The target is transcription elongation factor GreA from the Patescibacteria group, possibly a single domain of it: MTDDVQYMTQQKLDNLKAELDELENEKTPAIAKRIDEAKQMGDLSENAEYHAARDEMSWAKSRVIELKNLLDNAEIISEGKSSFVQIGSTVTVKINGKEKDYTIVGAQEADPVSGKISNESPLGSAFLGREKNEEIQVTLPSGVQVYKIVDIK

The starting binder is: EDEFLRFLYEQIESAENEEELEERLQEVYRILEDKVDDKEEFRRFRAYVADYFIFYANELEEREDQ

The predicted pose of the binder on its target:
Amino acid sequence: MTDDVQYMTQQKLDNLKAELDELENEKTPAIAKRIDEAKQMGDLSENAEYHAARDEMSWAKSRVIELKNLLDNAEIISEGKSSFVQIGSTVTVKINGKEKDYTIVGAQEADPVSGKISNESPLGSAFLGREKNEEIQVTLPSGVQVYKIVDIK
Amino acid sequence: EDEFLRFLYEQIESAENEEELEERLQEVYRILEDKVDDKEEFRRFRAYVADYFIFYANELEEREDQ
Repeated sequence: MTDDVQYMTQQKLDNLKAELDELENEKTPAIAKRIDEAKQMGDLSENAEYHAARDEMSWAKSRVIELKNLLDNAEIISEGKSSFVQIGSTVTVKINGKEKDYTIVGAQEADPVSGKISNESPLGSAFLGREKNEEIQVTLPSGVQVYKIVDIK
Repeated sequence: EDEFLRFLYEQIESAENEEELEERLQEVYRILEDKVDDKEEFRRFRAYVADYFIFYANELEEREDQ
């Protein structure tokens, strides 16, 4: 799916690449060797080592596929070096005289109870691209709220 | 303006404190799951309702500080 973007930090990307490399170049060959050695012992249907190694191979191959898909769809988020709000940013805002933290996340990670705002929502999209000290006015049927960005993390 | 969305907002507005507000949000999510079959419409309503939860939570907090 060309629209299945996975937002992540550079550190997370590097970690996924390392996991993929280990799986392809170290783990999968070692498991294959374990399978071959177990085969030489005969009676594969009751060989616990053979079945364990086969299960582990199945998991490893599935994980490789998953990792390749994640890496193919990856988009890097700056690790707090941005001067403006982006997906992954935690903004500290002042609203009604109180400071609150909101985190801008992808729509599937949104959780308003914990302060995680969807990048696709009216509020989340209004924060995107804003800088420290900007005020954001949100007008809803019940009224108007003004958020002042105090810090971007 | 969508009459269904206004109905959902009214459920949230009925909360008198933060505990009730969280209960109303869960009820609204259940209503959305039951009534909205279209995937894109479901996402849209859920996003608007989540924003309104945040808006109204700030309003309730303001009242309690008075």

The site spans the target's strands and loops from Ile95 to Tyr147, along with a short helix carrying Pro122 and Leu123. It offers nonpolar side chains such as Pro112 and Leu140, polar ones such as Ser121, and the charged Lys98 and Lys100. The binder meets it mainly with its third helix. All structures and outcomes here are computer predictions, not measurements. Each mutant is made from the incumbent, the best design so far, and compared with it.

If only gains in predicted binding count, does E3A+Y29F qualify?

It doesn't; predicted binding is flat. Binder position 3, in the first helix, has no lasting target contact as Glu or Ala. Position 29, in the second, only grazes the target's Pro112 with or without its hydroxyl. The starting design stays.

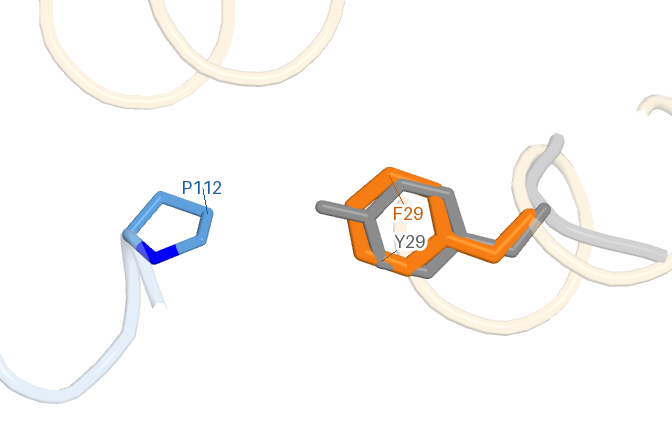
Y29F beside the target's Pro112, with the old side chain gray, the new one orange and target residues blue. Each close-up shows one of several predicted models, with close polar atoms joined by dashes; the text follows the consensus of the predictions, so the two can differ.

What's the verdict on D51M+F53N?

Very unfavourable, with much weaker predicted binding and no reliable bound structure. In the incumbent's third helix, Asp51 hydrogen-bonds to the target's Ser121 and the backbone of Leu123, while Phe53 rests against the target's Pro112 and Val113. Methionine cannot reproduce those bonds, and asparagine offers little nonpolar surface, so either substitution could be responsible.

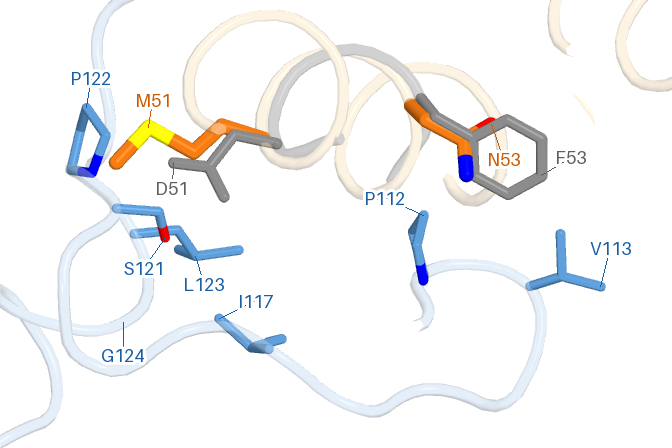
D51M+F53N laid onto the incumbent's pose, near the target's Pro112, Val113, Ser121 and Leu123.

Would F55T leave the binder holding the target any differently?

Yes, it is predicted to bind more strongly. The binder's Phe55 lies across the target's Leu140, Ser142, Gly143 and Gln145. Threonine packs against Val138 and Leu140 instead and keeps the backbone hydrogen bond to Gln145. A smaller side chain may let the helix settle better against these strands, even though the binder's Tyr52 loses its hold on the target's Ser142. This mutant becomes the incumbent.

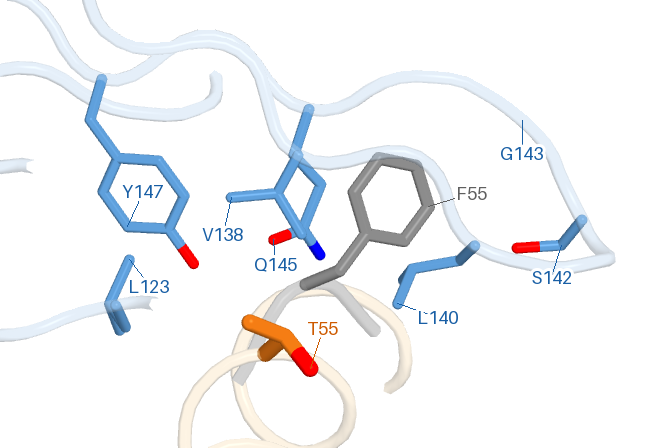
F55T among the target's Val138, Leu140, Ser142 and Gln145.

Does A50W qualify as an improvement?

It doesn't; predicted binding falls sharply. Ala50, in the binder's third helix, touches the target's Pro112, and tryptophan reaches Ala110 as well. The added contact doesn't explain the loss, though the double ring may fit awkwardly against this loop.

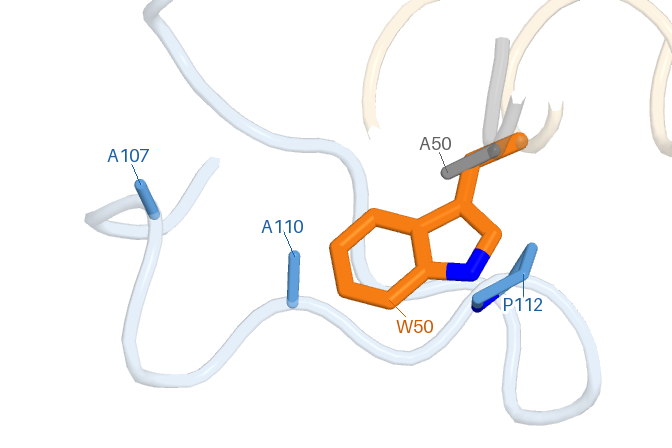
A50W with the target's Ala107, Ala110 and Pro112.

How does E61M+D65E fare?

Unfavourably, with weaker predicted binding. Near the end of the third helix, the binder's Glu61 forms salt bridges with the target's Lys98 and Lys100. Methionine touches both lysines but cannot pair with their charges. Glu65 keeps the bridge that Asp65 makes to Lys98, so the lost charge at 61 is the likelier cause.

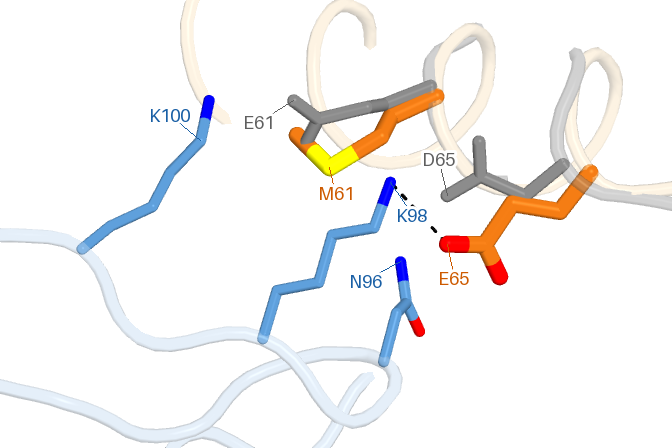
E61M+D65E near the target's Asn96, Lys98 and Lys100, with the old binder laid onto the new pose.

Would I54R make a difference?

Yes, predicted binding is far weaker, and the mutant cannot be placed on the target with confidence. The binder's Ile54, midway along the third helix, nestles against the target's Tyr102, Pro112 and Ile117. Arginine probably forces a long, charged side chain into a largely nonpolar hollow.

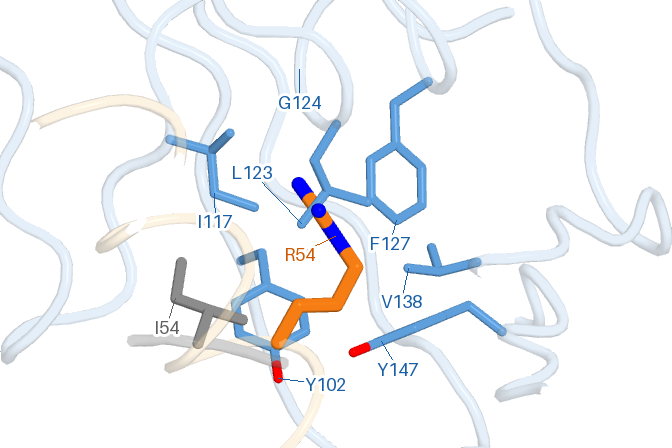
I54R laid onto the incumbent's pose, among target residues including Tyr102, Ile117 and Leu123.

Does E22S+D51E earn a place?

It doesn't; predicted binding drops steeply, and no dependable pose emerges. The binder's Glu22, in the second helix, only brushes the target's Val113, which makes position 51 the stronger suspect. Glutamate keeps the charge, but its extra carbon may carry the carboxylate past the target's Ser121 and Leu123 backbone.

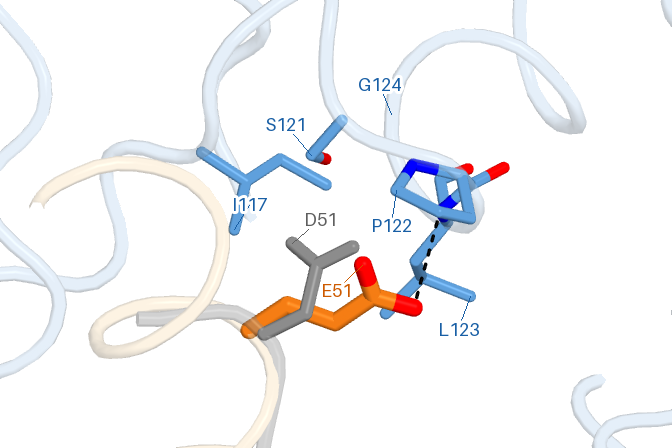
D51E beside the target's Ile117, Ser121, Pro122 and Leu123.

What's the verdict on Y52A?

Unfavourable: predicted binding weakens. In the incumbent, the binder's Tyr52 leans on the target's Leu140, whereas alanine makes no steady contact. The ring seems to supply useful cover for that nonpolar side chain.

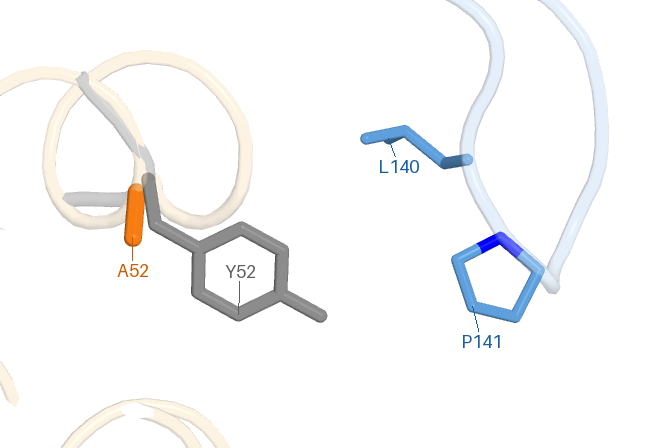
Y52A next to the target's Leu140 and Pro141.

Would E13D+E61W bind any differently from the incumbent?

Yes, much more weakly, by prediction. The binder's position 13, in the first helix, loses a faint touch on the target's Pro141. Trp61 lies against the target's Lys98 and Lys100 without forming salt bridges. Elsewhere, the binder's Tyr9 and Glu22 gain packing on Pro141 and Val113, while its Tyr52 leaves Leu140. The substitutions can't be separated, but the loss again accompanies removal of the acid at 61.

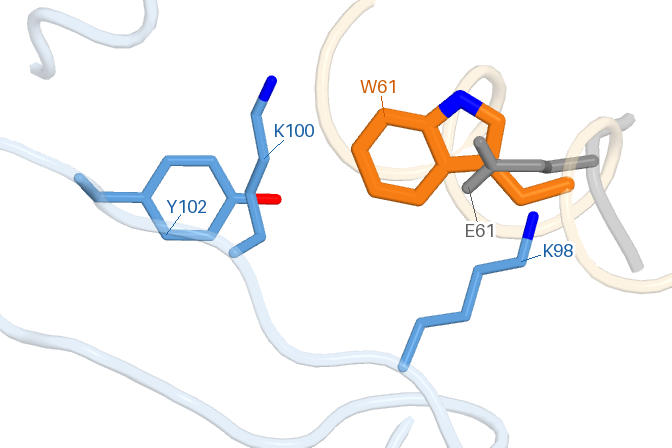
E61W with the target's Lys98, Lys100 and Tyr102.

Does T55A count as a gain?

It doesn't; predicted binding is about level, and Thr55 stays. Alanine gives up the target's Val138 but keeps the Leu140 contact and the backbone bond to Gln145. This suggests that small size matters more here than threonine's hydroxyl.

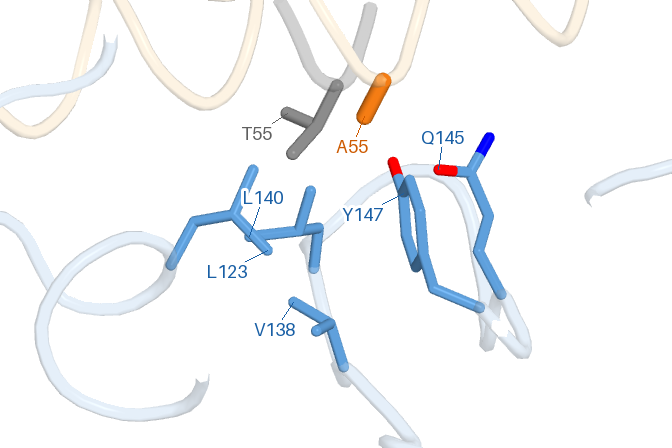
T55A among the target's Val138, Leu140 and Gln145.

And the verdict on L25M+E40D?

Unfavourable, with lower predicted binding. Leu25, in the binder's second helix, skims the target's Pro112 and Val113, and methionine skims only Pro112. Position 40, in the third helix, has no steady target contact either way. Such small changes in contact don't account for the decline.

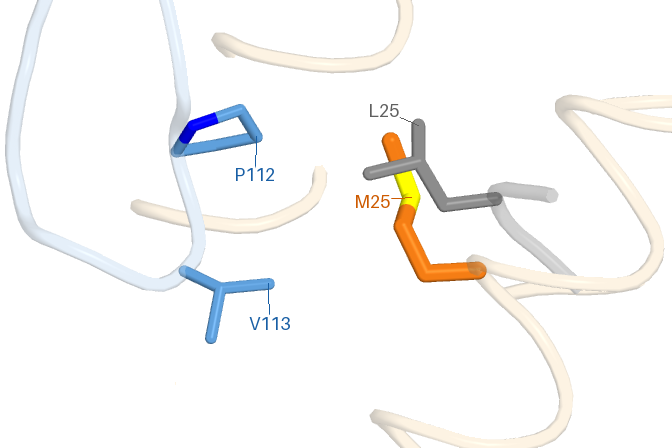
L25M near the target's Pro112 and Val113.

Would A50L+E62L change how the binder holds on?

Yes, predicted binding is far weaker, with no trustworthy pose. In the incumbent, Ala50 touches the target's Pro112, and Glu62 packs against and hydrogen-bonds to the target's Asn96. A branched leucine might sit badly at 50, and leucine at 62 cannot make that bond, so the cause stays open.

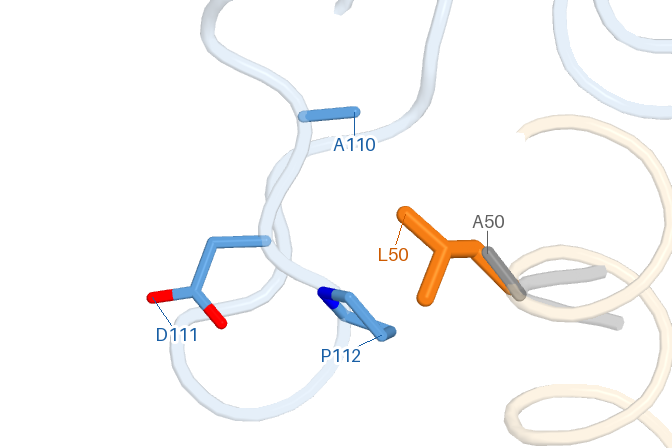
A50L beside the target's Ala110, Asp111 and Pro112.

Does E1M+A50Y qualify?

It qualifies; predicted binding goes up, and this mutant becomes the incumbent. The binder's first residue has no steady target contact before or after. Tyr50 extends alanine's contact with the target's Pro112 to Ala110, while the binder's Ile54 loses touch with the target's Ile117. Tyrosine is the likelier contributor, though it is not tested alone. Tryptophan reaches the same two residues and fares badly, so the exact shape of the ring may matter more than bulk.

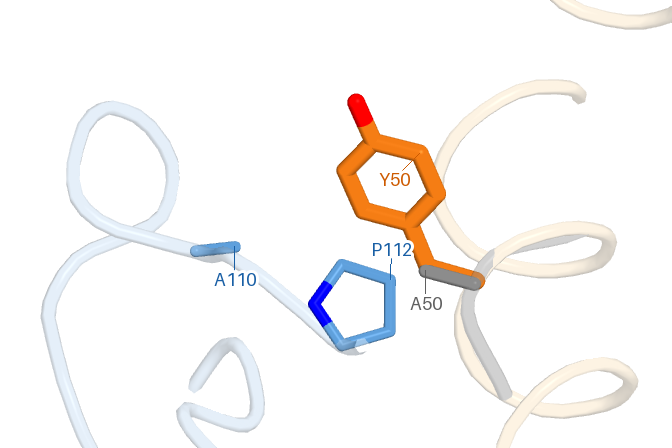
A50Y with the target's Ala110 and Pro112.

How does D51N come out?

Very unfavourably: predicted binding plunges, and the bound structure becomes uncertain. Asparagine is nearly the same size as the binder's Asp51, but it is neutral and swaps an accepting oxygen for a donating amide group. The target's Ser121 and Leu123 backbone, at the start of a helix, probably need the carboxylate. This lone substitution shows how sensitive the position is.

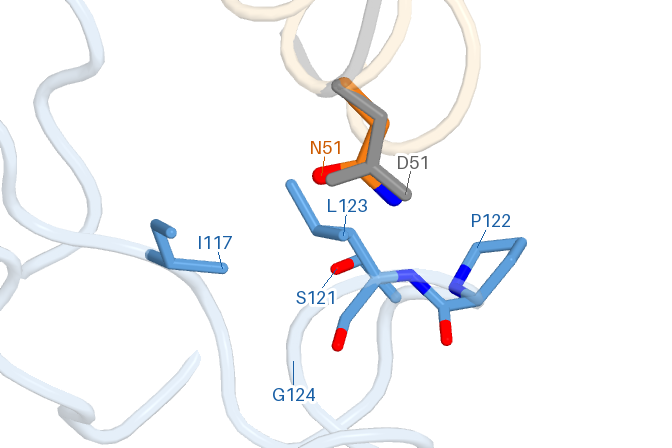
D51N laid onto the incumbent's pose, near the target's Ser121, Pro122, Leu123 and Gly124.

Would D37P+T55F bind any differently?

Yes, it is predicted to bind more weakly. Position 37, in a binder loop, has no steady target contact as either residue. Phe55 again spreads over the target's Leu140, Ser142, Gly143 and Gln145 and misses Val138. The binder's Glu59 switches its hydrogen bond from the target's Ser142 to Gln145, and its Tyr9 gains contact with Pro141. The result fits the earlier gain from F55T, although the proline may contribute.

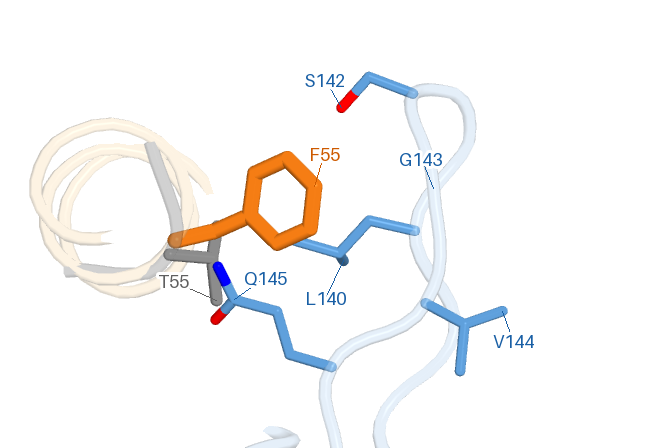
T55F near the target's Leu140, Ser142, Gly143 and Gln145, with the old binder laid onto the new pose.

Does K39P make the cut?

It doesn't; predicted binding is essentially unchanged. Position 39 lies at the start of the binder's third helix, where proline is often tolerated, and neither residue makes steady contact with the target.

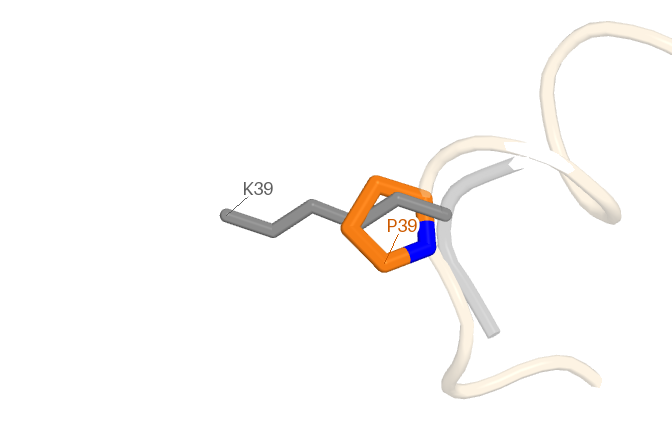
K39P, with no target residue close enough to be drawn.

The best design overall carries E1M+A50Y+F55T. It has a confidently modelled interface and is predicted to bind far better than the start: MDEFLRFLYEQIESAENEEELEERLQEVYRILEDKVDDKEEFRRFRAYVYDYFITYANELEEREDQ

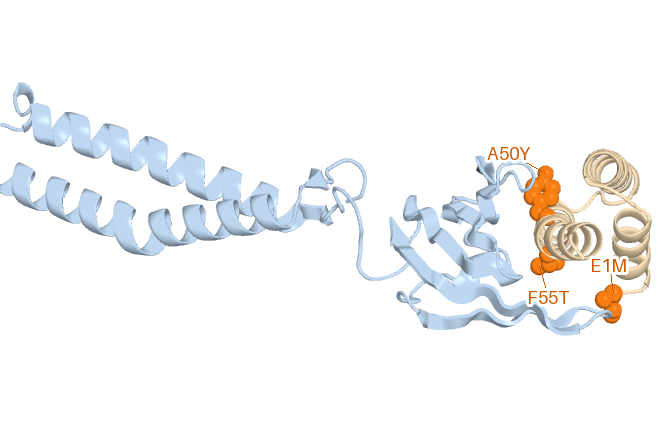
The final complex, with the target pale blue, the binder pale orange and side chains that differ from the start as orange spheres.

So what does this target want from a binder?

The predictions favor one helix carrying most of the interface. They call for aspartate at binder position 51, facing the target's Ser121 and Leu123 backbone, and nonpolar isoleucine at 54, against Tyr102 and Pro112. They favor small threonine or alanine at 55 and a tyrosine at 52, both beside Leu140. Less certainly, since these are changed only in pairs, they favor tyrosine at 50 over Ala110 and Pro112, phenylalanine at 53 against Pro112 and Val113, and an acid at 61 for Lys98 and Lys100. The binder's Asn58 hydrogen-bonds to the target's Asn96, Tyr102 and Tyr147 in both the starting and final models, but is never varied.

The predictions argue against even close substitutes for Asp51, and against arginine at 54, phenylalanine at 55, tryptophan at 50, alanine at 52 and, probably, nonpolar side chains at 61.